# A nanobody against a Caulobacter RelE/ParE toxin

The target is a RelE/ParE family toxin from a type II toxin-antitoxin system of an unclassified Caulobacter; the sequence may represent one domain of the protein. The site is mostly helical, with a neighboring strand, and mixes hydrophobic and charged side chains. All structures and effects on binding described here are computer predictions, not laboratory measurements.

Target sequence: MSFTVSVSARAQTDVRRLDVQLSAHSPRAAARLGLLLENALDSLVEAPMRGRLVGRTAREINIPFGRSGYIIRYRVSGRRVIVTRIWHGLEDREP

Starting nanobody: QVQLVESGGGLVQAGGSLRLSCAASGRTSSIRRMGWFRQAPGKEREFVAVVSVRLGLPDYAHSVKGRFTISRDNAKNTVYLQMNSLKPEDTAVYYCAVQLRGRSPGTWKYWGQGTQVTVSS

Folding the sequences together gives this model.
């Protein structure tokens, strides 16, 4: 059973911020992060419940990257997955 | 199984602007990235720009960075290329192409027929 995975406008803004931040230090690492994010989204097409619950309806998966990682926050509604936020693991998580 | 139709090409003076469109139809749910390539007479096809369908991350060839902007309309499965500050060396046939999920990076599976852009001095 396949789910439709979409990325909210705010999560796309998160991704652009993270890409700019990482590219400033390593364009290669930023390219690798992009691939890891795409693969993580593909995993949610088939297995959206793999992420841990982090409240009433929100779920998170962690993407290991170097000494830290990135967090994808999403929710599942019917057969739709909506990615709402993406953060670096060490940054402040604002709504 | 994915069909791509480009439009928006034409003749424009140097310094001018054009906006290309590429509409995708068919089995579009597996598209990972949509992009633009171009081929001038006697030259090899070259990468111009790409955007991630879900993430919205763009990337550009060095020669067009700062002048061209790629964007996408999710509702219509359409990608756009806004071309500003056009130069005669931008003259080429522009092709839309797609990458599918699960394919090796750099593998472009489906291609449009192309649209001509001619930039005069």
């Amino acid at each position: 059973m396949s789910f439709t995975v979409s990325v909210s406008a705010r999560a796309q803004t998160d991704v652009r911020r993270l890409d700019v931040q990482l590219s400033a230090h390593s364009p290669r690492a930023a390219a690798r992060l992009g691939l890891l994010l795409e693969n993580a989204l593909d995993s949610l097409v088939e297995a959206p419940m793999r992420g841990r619950l982090v409240g009433r309806t929100a779920r998170e998966i962690n993407i290991p990257f170097g000494r830290s990682g990135y967090i994808i926050r999403y929710r599942v509604s019917g057969r739709r997955v909506i990615v709402t936020r993406i953060w670096h693991g060490l940054e402040d998580r604002e709504p | 199984q994915v069909q791509l139709v480009e439009s928006g090409g034409g003749l424009v003076q140097a310094g001018g602007s054009l906006r290309l469109s590429c509409a995708a139809s068919g089995r579009t749910s597996s598209i990972r990235r949509m992009g633009w390539f171009r081929q001038a007479p006697g030259k090899e096809r070259e990468f111009v720009a790409v955007v991630s369908v879900r993430l919205g991350l763009p990337d550009y060839a060095h020669s067009v960075k700062g002048r061209f902007t790629i964007s996408r309309d999710n509702a219509k499965n359409t990608v756009y290329l806004q071309m500003n500050s056009l130069k005669p060396e931008d003259t080429a046939v522009y092709y839309c192409a797609v990458q599918l999920r699960g394919r090796s990076p750099g593998t472009w599976k489906y291609w449009g027929q192309g649209t001509q852009v001619t930039v005069s001095s």

Numbering runs sequentially along each chain, not by an antibody scheme. The target's Q12, V15, R16 and D19 form one helical stretch of the site and G34 through D42 another, with V5 and V7 on the strand. The binder contributes R32 from CDR1, S52, R54, L55 and L57 from CDR2, and R101 from CDR3. Each design adds mutations to the incumbent, the best design up to that point, and is compared with it.

## The CDR2 leucines and their partner loops

The first design is L57->Y/R101->K. The binder's L57 lies against target V15 and D19, and its R101 against D42 and V45. The design is predicted to bind far worse, and the model cannot place it reliably. Tyrosine may be too bulky for the leucine's spot, but the two mutations cannot be separated.

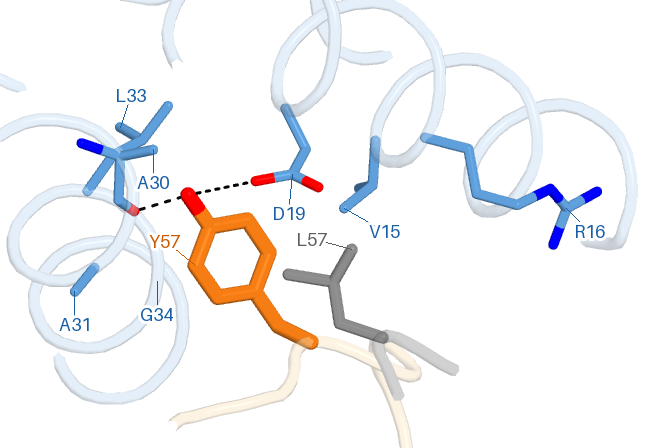
L57->Y near target V15, R16 and D19, with the old side chain in gray, the new one in orange and target residues in blue. The close-ups each come from a single predicted structure, whose polar contacts are dashed; some don't hold up in repeat predictions, and the text doesn't count them.

L55->T/R101->K changes the leucine that nestles among target V15, L37, E38 and L41, along with the same CDR3 arginine. It scores far below the incumbent and has no dependable binding geometry. A small, polar threonine probably covers this greasy patch poorly, though R101->K remains a suspect too.

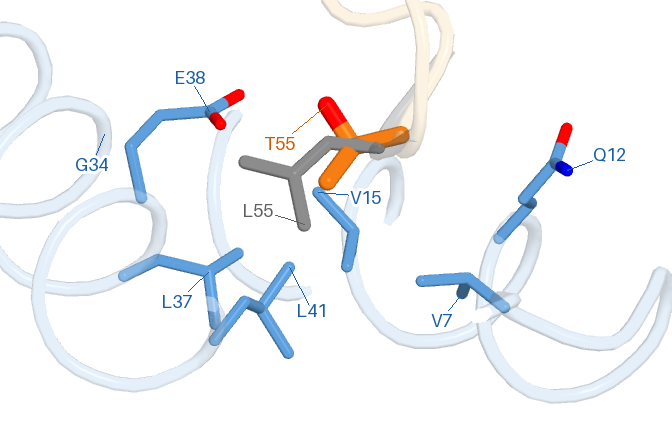
L55->T among target V15, L37, E38 and L41.

R32->E/L55->A shortens that leucine and reverses the charge of binder R32, which touches target E38, hydrogen-bonds to N39 and forms a salt bridge with D42. The pair is computed to be highly unfavorable, leaving the complex uncertain. Plausibly the glutamate is repelled by the target's acids while alanine leaves the hydrophobic patch unfilled.

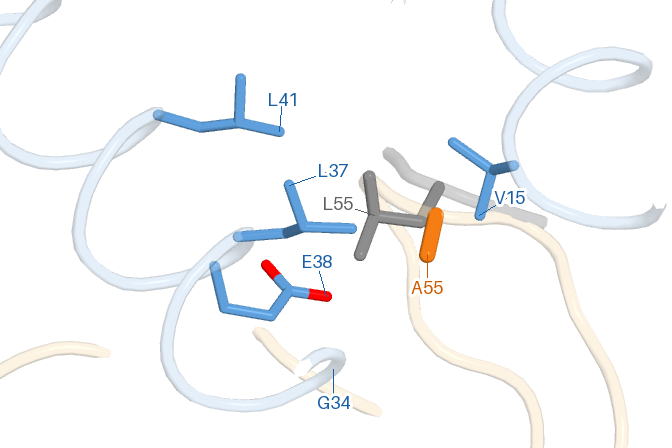
L55->A, laid onto the earlier design's pose, near target V15, L37, E38 and L41.

## CDR1 and the acidic stretch

R32->L/G56->F replaces the same arginine and the binder's G56, which only grazes target Q12 and R16. This is expected to be a weaker binder, and its placement is unresolved. Leucine cannot reproduce arginine's polar bonds, and a ring in place of glycine may strain the loop.

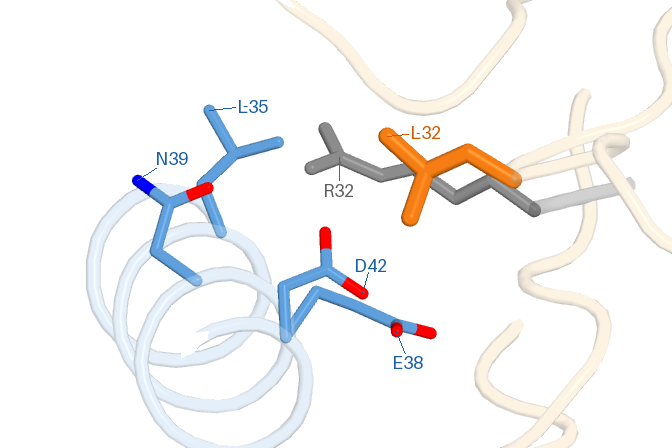
R32->L beside target L35, E38, N39 and D42.

R32->K/L55->F keeps the charge facing target D42 and enlarges the leucine between V15 and L41. The design is predicted to bind worse. Yet K32 retains the arginine's contacts, and F55 keeps the leucine's while reaching target V7. At target E38, the hydrogen bond from binder S52 gives way to bonds from the backbone of V53 and R54. The contacts do not explain the loss, although the ring may be displacing the loop.

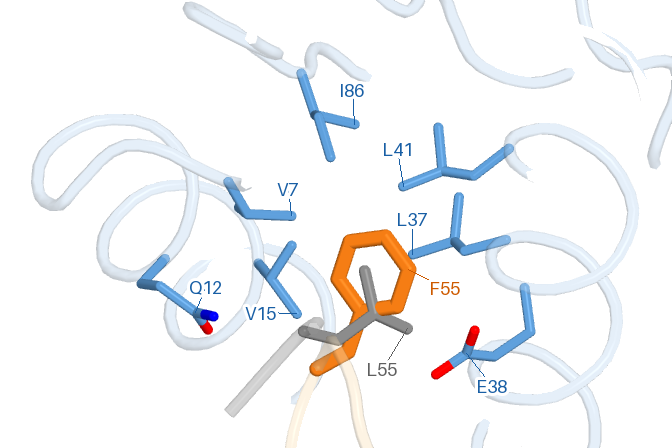
L55->F among target V7, V15, L37, E38 and L41.

R32->G/G56->I removes the side chain that meets target E38, N39 and D42 and adds one near Q12. It scores below the incumbent. G32 hardly reaches E38, while I56 rests on Q12 and the backbone of binder G102 bonds to D42. These gains apparently do not offset the lost arginine.

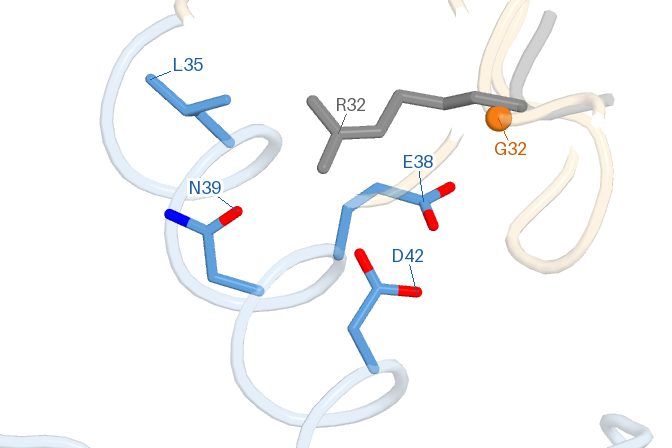
R32->G near target E38, N39 and D42.

G56->A/R101->Y alters the glycine by target Q12 and the arginine lying across D42 and V45. Predicted binding is about unchanged. A56 now leans on Q12, and Y101 only brushes D42. Either R101 is dispensable in this setting or a small gain cancels a small loss. The starting nanobody remains the incumbent.

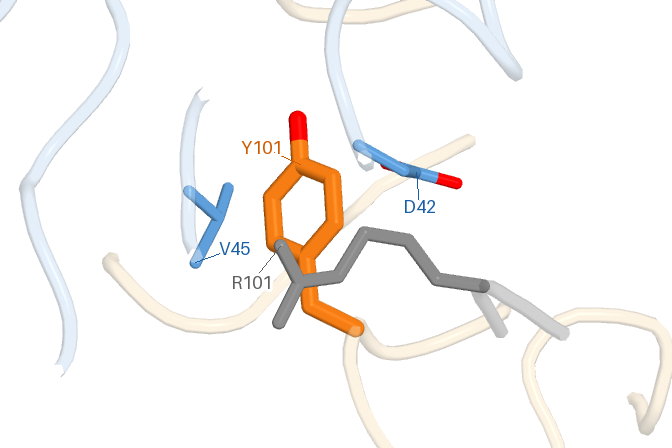
R101->Y beside target D42 and V45.

## CDR2 between helix and strand

In R54->F/P58->R, the binder's R54 gives up salt bridges to target E38 and D42; it also touches L41 and bonds to Q12 through its backbone. Binder P58 has no lasting target contact. The pair is computed to be favorable and becomes the incumbent. F54 spreads over target V5, E38, L41 and D42, the backbone of binder L55 bonds to E38, and L57 reaches G34. R58 finds no steady partner. Hydrophobic burial may replace the salt bridges, though an indirect effect of R58 is also possible.

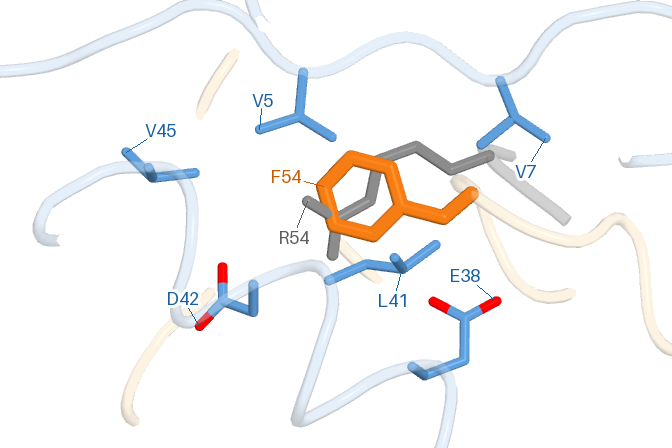
R54->F among target V5, E38, L41 and D42.

F54->I/G56->Y exchanges the ring spanning target V5 to D42, together with a glycine that now skims E38. The resulting design is expected to be a weaker binder. I54 keeps L41 and D42 but loses V5 and E38, and Y56 scarcely meets Q12. Branching close to the backbone may fit poorly at position 54, or the tyrosine may disturb the loop.

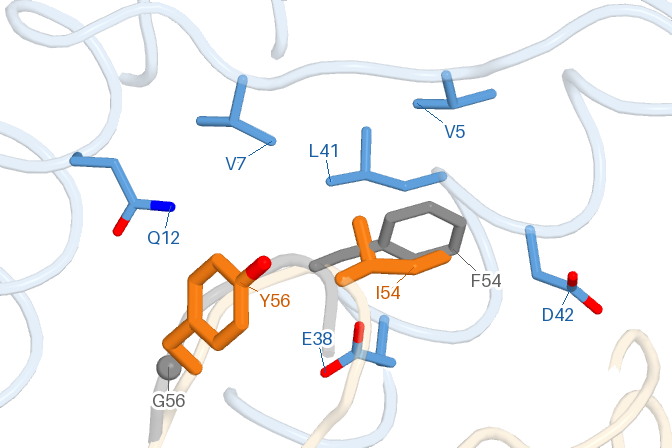
F54->I/G56->Y near target V5, Q12, L41 and D42.

F54->Q/G56->E puts polar residues at those same two positions, by target L41 and E38. It scores level with the incumbent. Q54 touches L41, hydrogen-bonds to the backbone of target V5 and uses its own backbone to bond to Q12; E56 makes little contact. Binder R32 regains E38 and N39, while the contacts of L55's backbone with E38 and of L57 with G34 disappear. Polar bonds seem able to stand in for the ring.

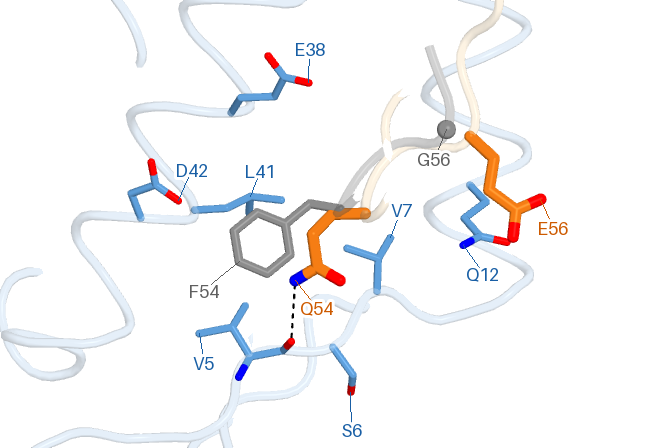
F54->Q/G56->E near target V5, Q12, E38 and L41.

F54->L/Q99->K trades the ring over target V5 and L41 for leucine and changes binder Q99, which has no regular partner. The combination is computed to be roughly neutral. L54 touches only L41, and K99 stays clear of the target. Binder R33 gains a salt bridge to target E38 as S52 and the L55 backbone let go of it, which may balance the exchange.

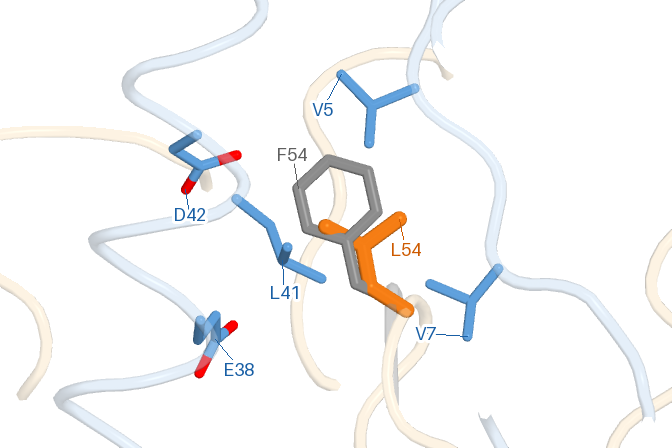
F54->L near target V5, E38, L41 and D42.

F54->V/R101->G shrinks that ring further and removes a binder arginine that touches target V45 and now forms a salt bridge with D42. The design is predicted to bind much worse, with no trustworthy arrangement of the two proteins. Both residues border D42, so shortening them together probably strips this end of the interface.

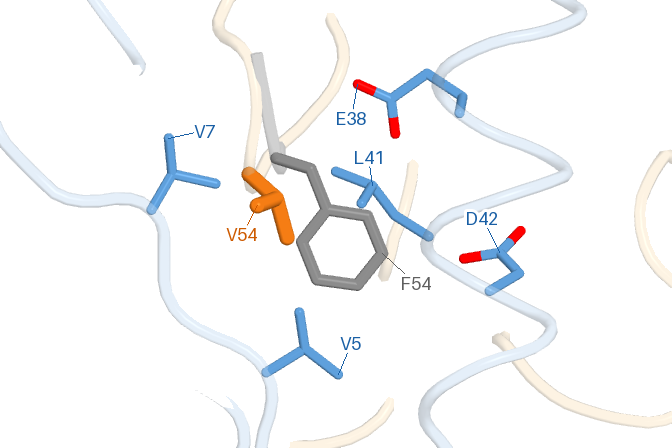
F54->V near target V5, L41 and D42.

S52->W/F54->R replaces the binder serine that hydrogen-bonds to target E38 and returns the ring over V5 and L41 to arginine. It scores above the incumbent and takes its place, with R58 carried along. W52 lies across target G34, L35 and E38. R54 recovers its salt bridges and its bond to Q12, and also bonds to the backbone of V5. Binder L55 shifts from L41 toward G34. Because glycine has no side chain, G34 probably offers a flat surface for tryptophan, though the restored arginine may share the credit.

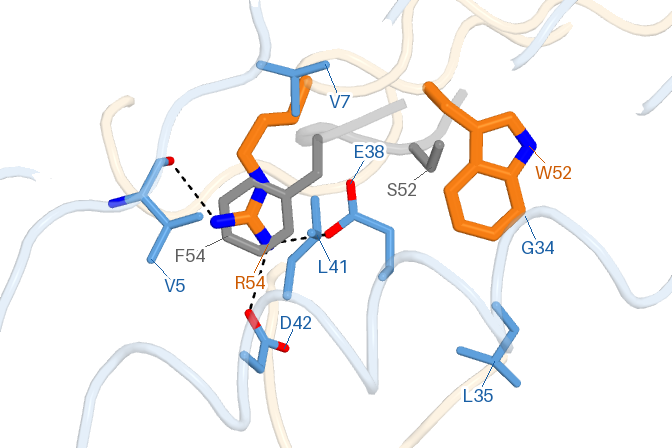
S52->W/F54->R near target G34, L35, E38, L41 and D42.

R54->L/L55->V changes the arginine bridging target E38 and D42 and the leucine covering V15, G34, L37 and E38. This is expected to be a far weaker binder. L54 still touches L41 and both new residues bond to E38 through their backbones, but the salt bridges are gone and V55 rests only on V15. Leucine at 54 is tolerated in an earlier design, so suspicion falls on the shorter valine, although the background has changed.

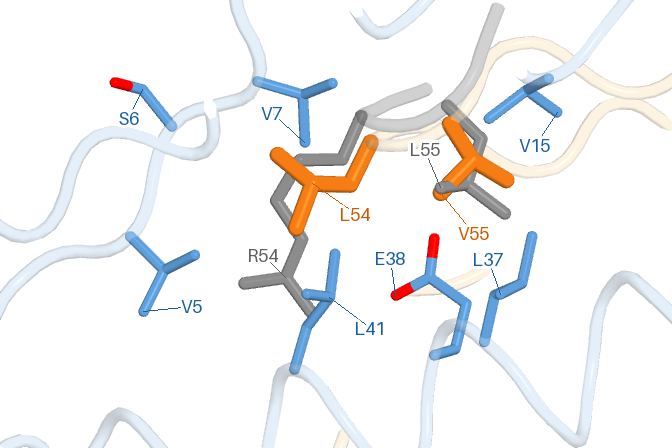
R54->L/L55->V near target V15, L37, E38 and L41.

L55->F/L57->R replaces both binder leucines that meet at target V15, the second of which also touches D19. The pair is computed to be strongly unfavorable, and the model settles on no reliable complex. Although arginine could in principle pair with D19, the two larger side chains may disrupt the fit around V15.

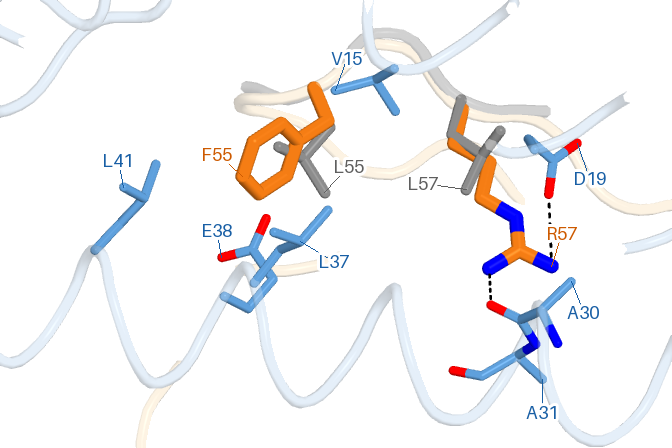
L55->F/L57->R near target V15, D19, L37 and E38.

## CDR3 and the surroundings of D42

Q99->E/G102->H changes two CDR3 residues, neither in steady contact with the target. The design is predicted to bind better and becomes the incumbent. H102 lies against target D42 and binder R32 picks up L35, while E99 stays out of contact. Histidine plausibly extends the interface, but the glutamate could also help by shaping the loop.

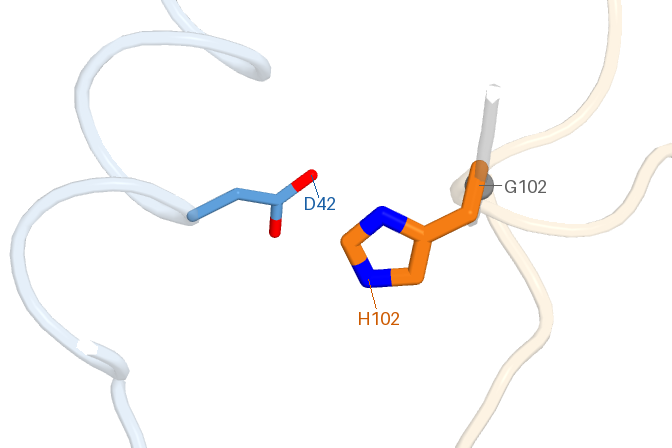
G102->H beside target D42.

R32->K/P105->E alters the two binder residues resting on target L35, with R32 also touching E38. It scores below the incumbent. K32 keeps E38 but loses L35, which E105 still touches. Elsewhere, binder R54 gains contacts with target V5 and V7, and R101 a salt bridge with E38. Thinner cover of L35, or the loss of proline's rigidity, may outweigh those gains.

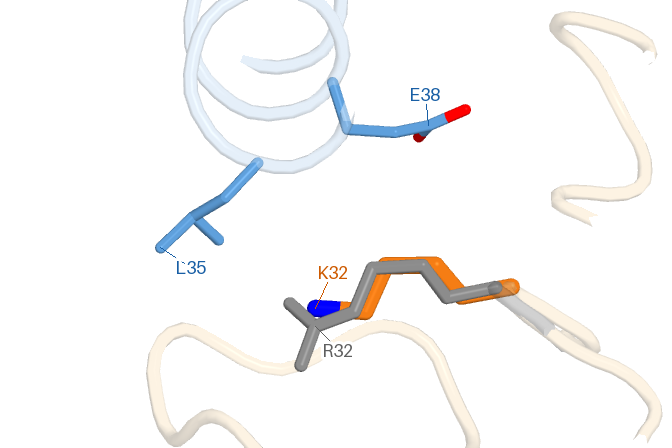
R32->K beside target L35 and E38.

R54->G/R101->Y removes two binder arginines that form salt bridges with target D42; R54 also engages Q12, E38 and L41. The design is predicted to bind far worse, and its position on the target is uncertain. Tyrosine at 101 appears earlier without a net cost, so losing the whole side chain at 54 is the likelier cause.

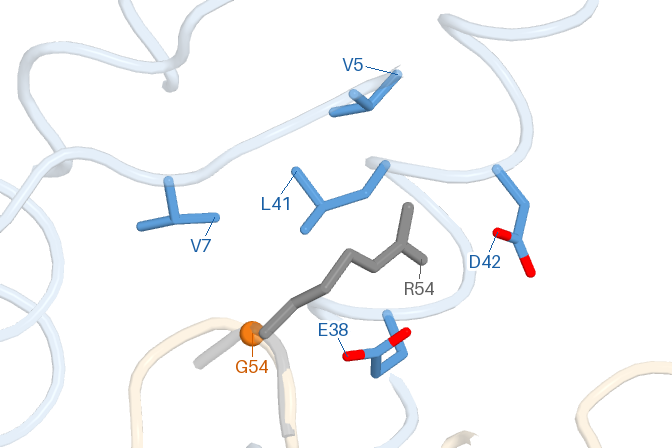
R54->G, laid onto the earlier design's pose, near target E38, L41 and D42.

## What the target wants

The best design overall carries S52->W/P58->R/Q99->E/G102->H and has its original R54 back. It is predicted to bind far better than the starting nanobody, with a confidently modelled interface.

Final nanobody: QVQLVESGGGLVQAGGSLRLSCAASGRTSSIRRMGWFRQAPGKEREFVAVVWVRLGLRDYAHSVKGRFTISRDNAKNTVYLQMNSLKPEDTAVYYCAVELRHRSPGTWKYWGQGTQVTVSS

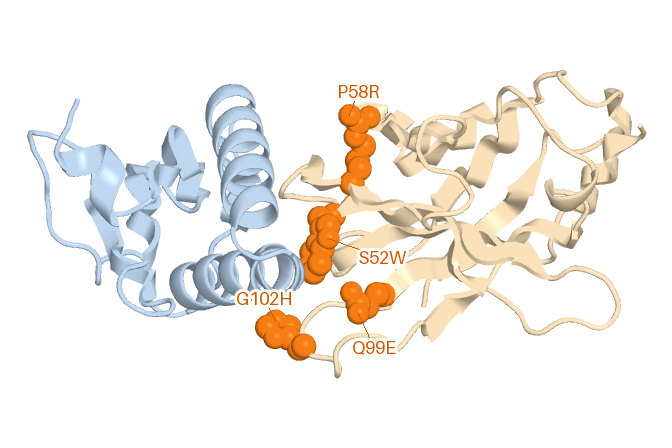
The final complex, with the target in pale blue, the binder in pale orange and side chains that differ from the start as orange spheres.

The predictions favor a CDR2 that covers the target's hydrophobic surface: tryptophan at 52 over G34 and L35, leucine at 55 against V15 and L37, and leucine at 57 by V15 and D19. Every design that replaces either leucine scores lower, though each also carries a second mutation.

Around target E38 and D42, they favor binder arginines at 32, 54 and 101, with H102 alongside and P105 on target L35. Position 54 accepts varied chemistry, apparently provided the side chain reaches target L41 without branching near the backbone: phenylalanine, glutamine and leucine all appear in designs that hold their ground. Binder R58 and E99 have no clear direct role, and R58 sits near the like charge of target R16.

The predictions argue against replacing binder R32, even with lysine, resizing L55, placing large hydrophobic residues at 56, or stripping the side chains at 54 and 101 together.